Edits to a minibinder against a Bacteroidales PhnB-like domain-containing protein

The target was a PhnB-like domain-containing protein from Bacteroidales.

Target sequence: MKLKVHLVYPGTCEEAFNLYKEALNGEIVFTFRKKEDKTFQSAETDKEKISHMVLNTQHFELAGEDANSGEIVKNGNNNKLVLSFYNPDDLHRVFNLLSKDGTIVSPLEKTFFTEAIGEIIDKYGIYWIIMMSDDNYSA

Starting binder sequence: SAVEAELRRMKKVSVKFLVRDENGREYIAEVDQKATVRYFQENLREILQLLASHLERRSGVKVLGVDEIKVDGKLLN

Backbone model:
């Protein structure tokens, strides 16, 4: 059994996934665009939009798509993606990249249980919790 | 390594499905995408299901089977 994350965007899927590729040291491994369905003639403004895109990282994959024209993408408050880091330089780098042009819900802070935890909504509306792993204390 | 670099290489994948429309007409529908060699090899069944579901949803057809798969223009059997 495997869990996969599938994210829906209002036309910004590729831009978001390029940010995640940089932030997470990932690789885009699958791209299926609206124009690549040869059974349907896409509107010019939709041709380059994403029907399905997959980003692989060393540890997980993300999948995404652009909603069809006229569909409303509603960002919820009941889903959060958690990234745990073993390297604090990577944590700070990722926090800064994902928060750019987004919202810092909670700035990075040290707590009793972790050297750093913060919460952001990125430019594309995805909610991230960014924190140091507990394993960094057991070494 | 050269093997790892080849597995990460993006290739054009073309899939032809046999489909049936709402009037019972059967025809070949083609869908193209790009995938790394590794992702394609490891996820072929899931990729085919995703593409079939896309065709059924967008075009209102029923997918009856796979007619042909090509990777960078070469037939896959």

All structures and outcomes described here were computed, and none came from a binding measurement.

The first design combined the binder edits R8→L, V31→A and T36→I, and predicted affinity fell. In the starting binder, R8 in the first helix formed a salt bridge with target E27, while V31 and T36 on the second strand lay against target F32 and V29, respectively. The edited binder could not be placed reliably. Losing a charge, shrinking a nonpolar side chain or replacing a hydroxyl could each have contributed, and the starting design was kept.

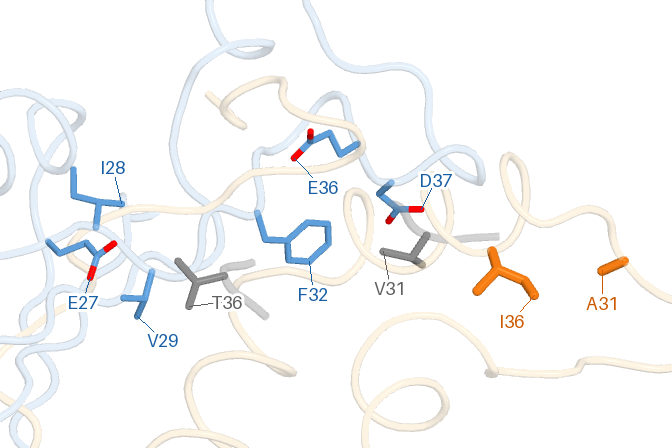
Binder edits T36→I and V31→A, overlaid on the starting pose near target E27, I28, V29, F32, E36 and D37, with old side chains gray, new ones orange and target residues blue. Only one of the repeated predictions is pictured each time, with dashes for its possible hydrogen bonds; a bond that most other predictions lack is treated as absent in the text.

V31→I, made alone in the starting design, was predicted to boost binding. Isoleucine kept valine's contact with target F32 and also reached target D37, so its extra carbon probably filled space beside the aromatic ring. Although the salt bridge between binder R8 and target E27 was lost, this became the best design so far.

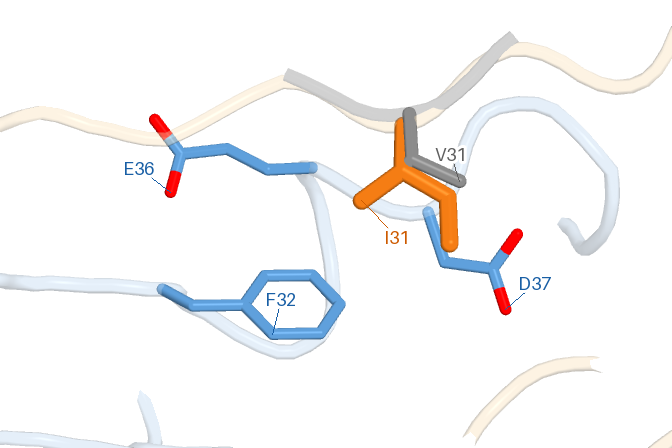
Binder edit V31→I beside target F32, E36 and D37.

With H54→M added to that design, predicted affinity fell sharply. Binder H54, in the second helix, had rested against target F32 and hydrogen-bonded to target D37. No dependable pose emerged with methionine, which can supply neither the ring nor a comparable hydrogen bond. Histidine was retained.

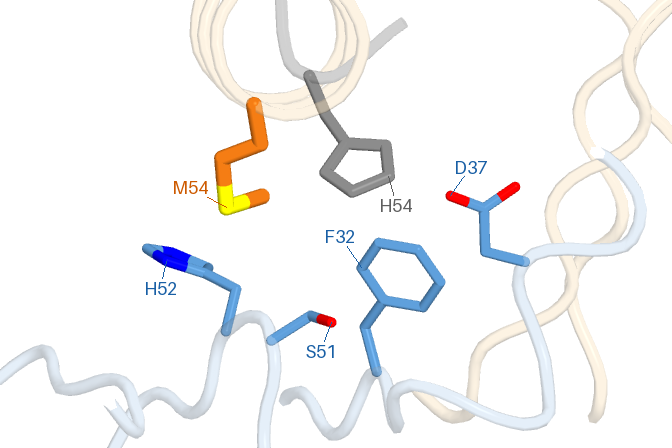
Binder edit H54→M with target F32, D37, S51 and H52.

The edit I31→M was predicted to diminish binding. Both side chains touched target F32 and D37, so the contacts did not explain the difference. Isoleucine, which was kept, may have been preferable because β-branched residues suit strands and are less flexible than methionine.

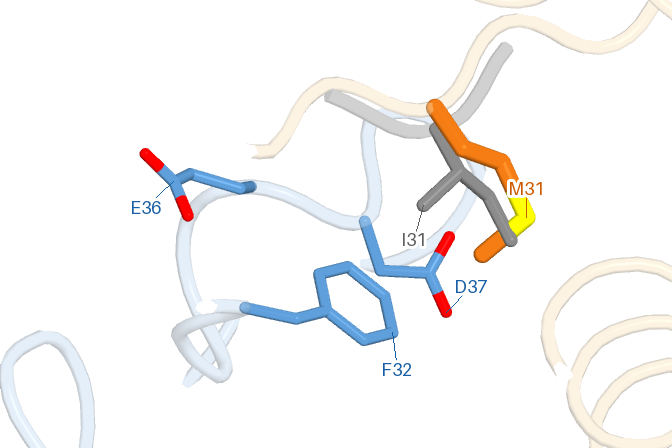
Binder edit I31→M near target F32, E36 and D37.

The next design carried K34→T, R58→K and S59→H, and predicted affinity rose substantially. Binder position 34, on the second strand, kept its backbone hydrogen bond to target T31. In the second helix, R58 had lain against target F40, whereas K58 hydrogen-bonded to target N68. Binder S59 had only grazed target T39, but H59 hydrogen-bonded to target D37 and packed against both D37 and F40. Elsewhere, binder D32 and A35 gained packing with target K38 and F30, respectively, and binder M10 left target V29. Histidine's polar ring plausibly suited a site both acidic and aromatic, but this design could not separate the edits. All three were carried forward.

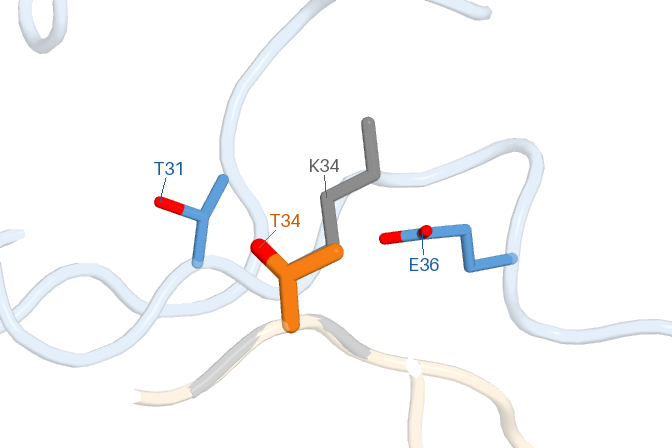
Binder edit K34→T beside target T31 and E36.

V15→I left predicted affinity essentially unchanged. Neither residue at this position on the binder's first strand made a persistent contact with the target. A hydrogen bond appeared between binder H59 and target T39 without evident benefit, and the edit was not adopted.

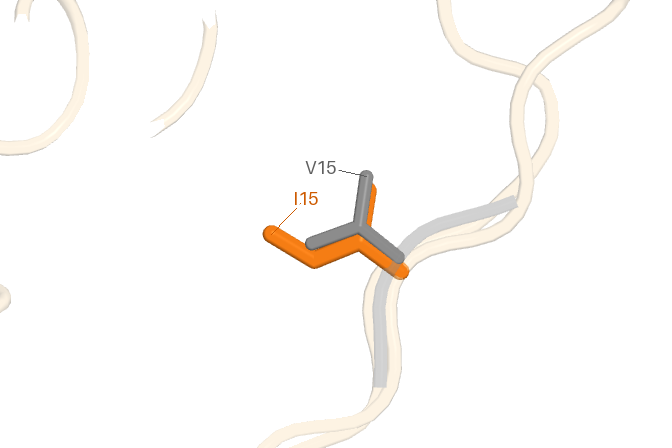
Binder edit V15→I, with no target residue near enough to be drawn.

Y27→F, on the second strand, made little difference to predicted binding. Tyrosine had contacted target T39, and phenylalanine contacted both T39 and F40. Binder L55 also reached target F40, while binder H59 lost its packing against target D37. The hydroxyl seemed dispensable, but removing it brought no clear advantage, so Y27 stayed.

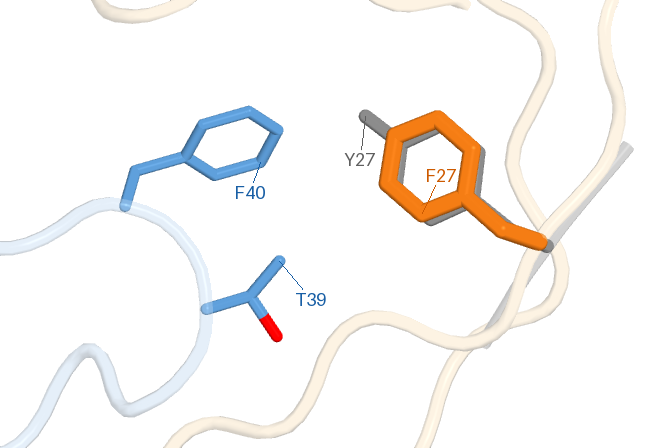
Binder edit Y27→F near target T39 and F40.

A35→Y was predicted to diminish binding greatly. Alanine and tyrosine at this second-strand position both touched target F30, but with tyrosine present, binder L50 no longer did. The bulky ring may have crowded the space where the binder's strand and helix met around that target residue. Alanine was kept.

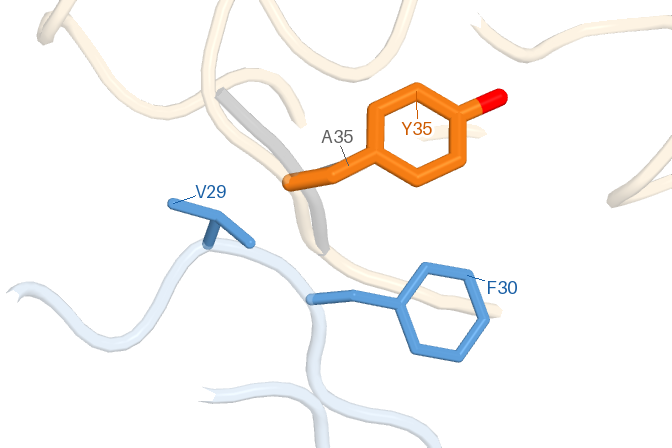
Binder edit A35→Y beside target V29 and F30.

With L51→R in the second helix, predicted affinity fell steeply. Leucine had sat against target F32, while arginine contacted target F30 and F32 and hydrogen-bonded to target H52. Binder I31 gained a contact with target D37, but binder A35 and L50 both lost target F30, and L50 also lost target H52. The new hydrogen bond probably could not offset placing a charge among aromatic rings and disturbing the nearby packing. The edit was discarded.

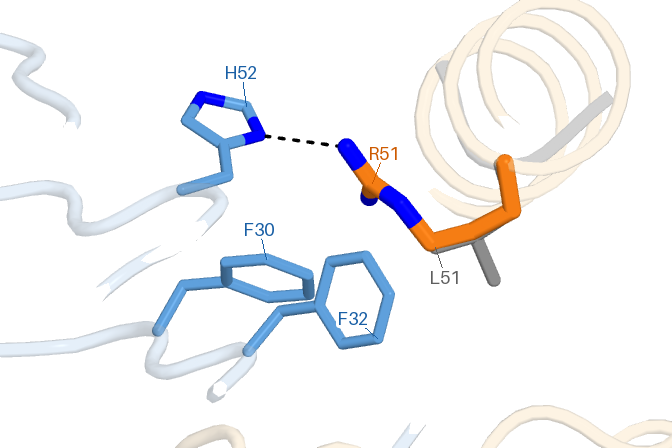
Binder edit L51→R with target F30, F32 and H52.

Together, I28→F, Y39→K and L50→M were predicted to diminish binding severely. Binder I28, on the second strand, had only brushed target T39. In the second helix, Y39 had covered target V29, F30 and V54, and L50 had met target F30 and H52. The edited complex could not be modelled with confidence. Putting lysine over a nonpolar patch was a plausible cause, although no edit was tested alone, and none was kept.

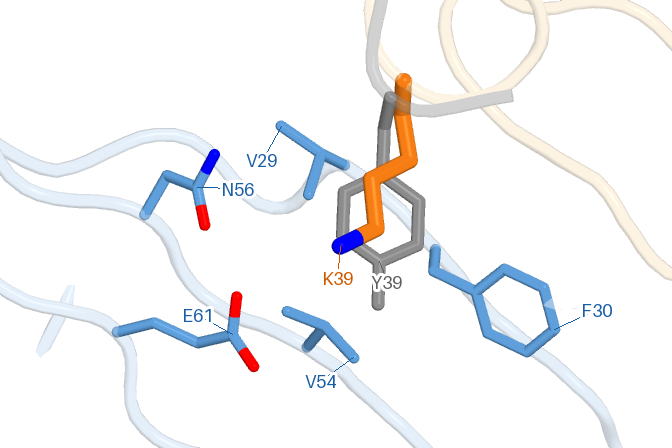
Binder edit Y39→K near target V29, F30, V54, N56 and E61.

T34→K restored the starting residue, and predicted affinity stayed about level with the best design so far. The backbone hydrogen bond to target T31 persisted, though binder A35 lost contact with target F30. This reversal suggested that the earlier large gain came from R58→K, S59→H or both. T34 remained in place.

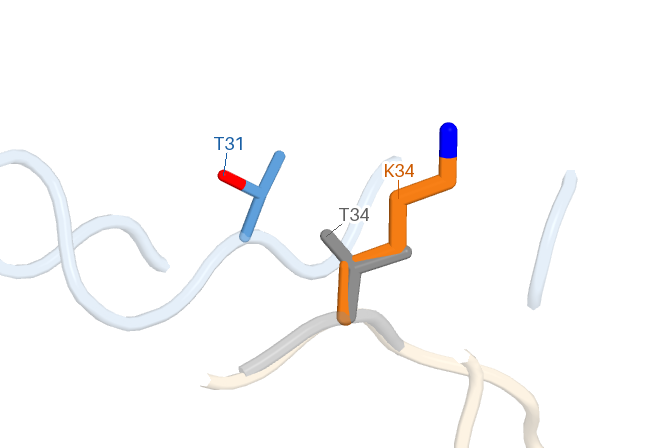
Binder edit T34→K beside target T31.

T34→N had no appreciable effect on predicted binding. Asparagine kept the backbone bond to target T31 and added a hydrogen bond to target E36, while binder A35 again lost target F30. The similar results for lysine, threonine and asparagine implied that this position worked mainly through its backbone. The edit was not taken forward.

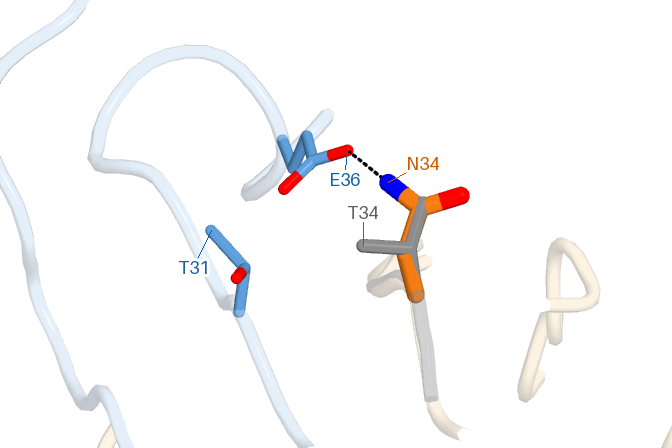
Binder edit T34→N with target T31 and E36.

With L55→N in the second helix, predicted affinity fell. Leucine had made only marginal contact with target D37, and asparagine just skimmed target T39, so the contacts offered little explanation. Asparagine is less favorable in helices and may have weakened the binder's own structure. Leucine was retained.

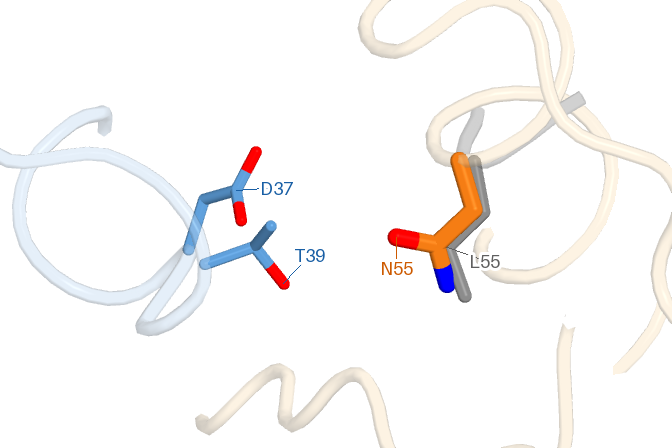
Binder edit L55→N near target D37 and T39.

T36→K was predicted to diminish binding. Lysine preserved threonine's packing and backbone hydrogen bond with target V29, and added packing and a salt bridge with target E27. Binder M10 also regained target V29, but binder R8 lost target E27 and binder L50 lost target F30. The salt bridge may have been worth less than the lost packing or threonine's preference for strands, and T36 was kept.

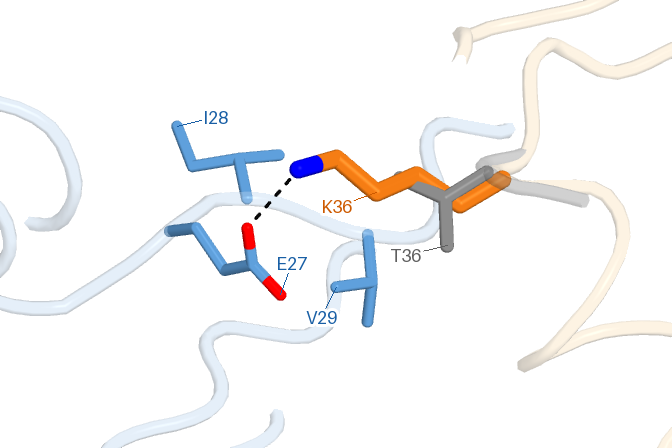
Binder edit T36→K beside target E27, I28 and V29.

With Q33→F on the second strand, predicted affinity rose. Glutamine and phenylalanine both lay against target F30 and F32, so the gain probably reflected a better chemical match with the same partners. An aromatic ring can pack between other rings without the cost of burying a polar amide. This became the best design so far.

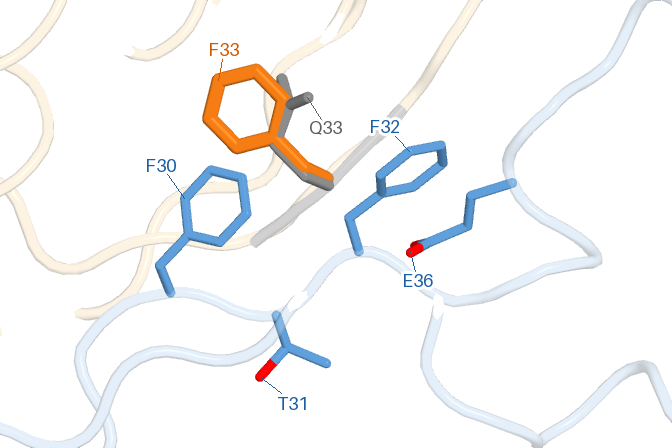
Binder edit Q33→F with target F30, T31, F32 and E36.

A design combining I28→L, L50→Y and L51→K was predicted to diminish binding markedly. Binder position 28 lost its faint contact with target T39, and Y50 made no lasting target contact where leucine had met F30 and H52. Binder K51 touched target F30 as well as leucine's partner F32, and binder I31 reached target D37. A charge at position 51 may have been costly, as with arginine, but the other edits could also have contributed. All three were dropped.

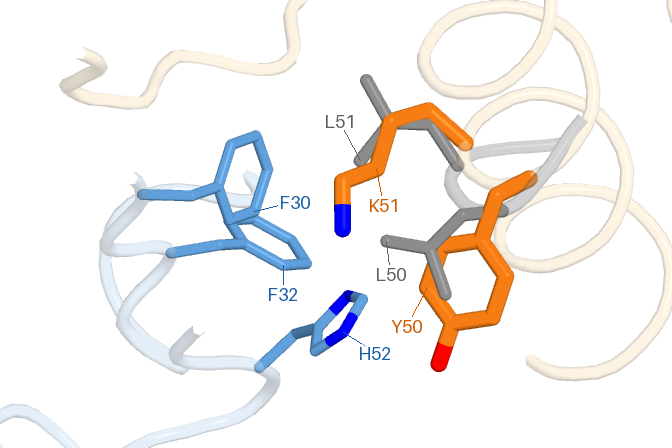
Binder edits L51→K and L50→Y near target F30, F32 and H52.

A29→G, on the second strand, left predicted affinity much as it was. Alanine had rested against target T39, which glycine scarcely reached. Binder H59 gained contact with T39 and binder R8 recovered its salt bridge with target E27, possibly compensating for the missing methyl group. Alanine was retained.

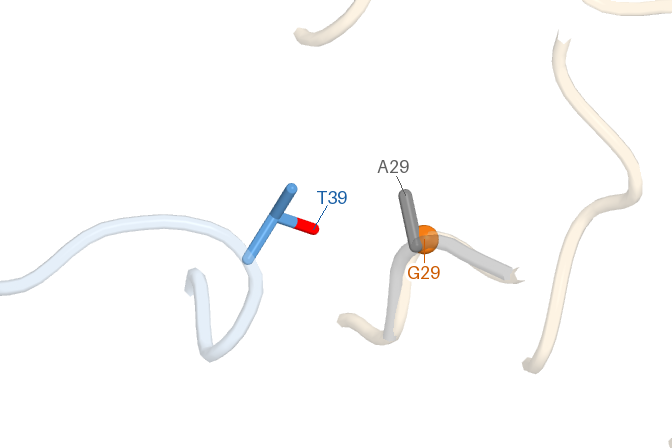
Binder edit A29→G beside target T39.

The best design overall carried V31→I, Q33→F, K34→T, R58→K and S59→H. Its predicted affinity was far above that of the starting binder, and its interface was modelled with confidence.

Final binder sequence: SAVEAELRRMKKVSVKFLVRDENGREYIAEIDFTATVRYFQENLREILQLLASHLERKHGVKVLGVDEIKVDGKLLN

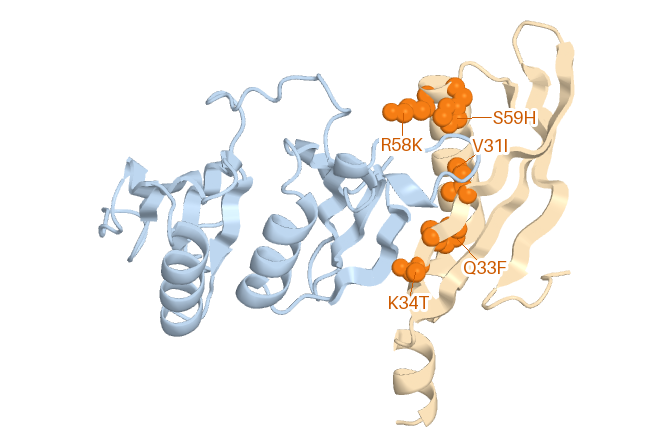
The whole final complex, with the target pale blue, the binder pale orange and side chains that differ from the start shown as orange spheres.

The predictions favored a binder that paired a strand with the target's backbone and enclosed target F30 and F32 in largely nonpolar side chains. Binder positions 30, 32, 34 and 36 made backbone hydrogen bonds to target K38, E36, T31 and V29, respectively. Along this strand, the preferred residues were β-branched isoleucine at 31, aromatic phenylalanine at 33, small alanine at 35 and threonine at 36, while 34 accepted several polar side chains. Binder Y39, I47, L50 and L51 completed the nonpolar cover from the second helix. At its edge, the favored design had binder H54 and H59 hydrogen-bonding to target D37 and binder K58 to target N68, although the contributions of 58 and 59 were never separated. Salt bridges from binder D32 and E46 to target K38 and K4 were present but untested.

The predictions disfavored a positive charge at binder position 51, a bulky ring at 35, methionine at 31 or 54, lysine at 36 and asparagine at 55. Predicted affinity fell in every design that lost the contact between binder position 50 and target F30, even when a new hydrogen bond or salt bridge formed.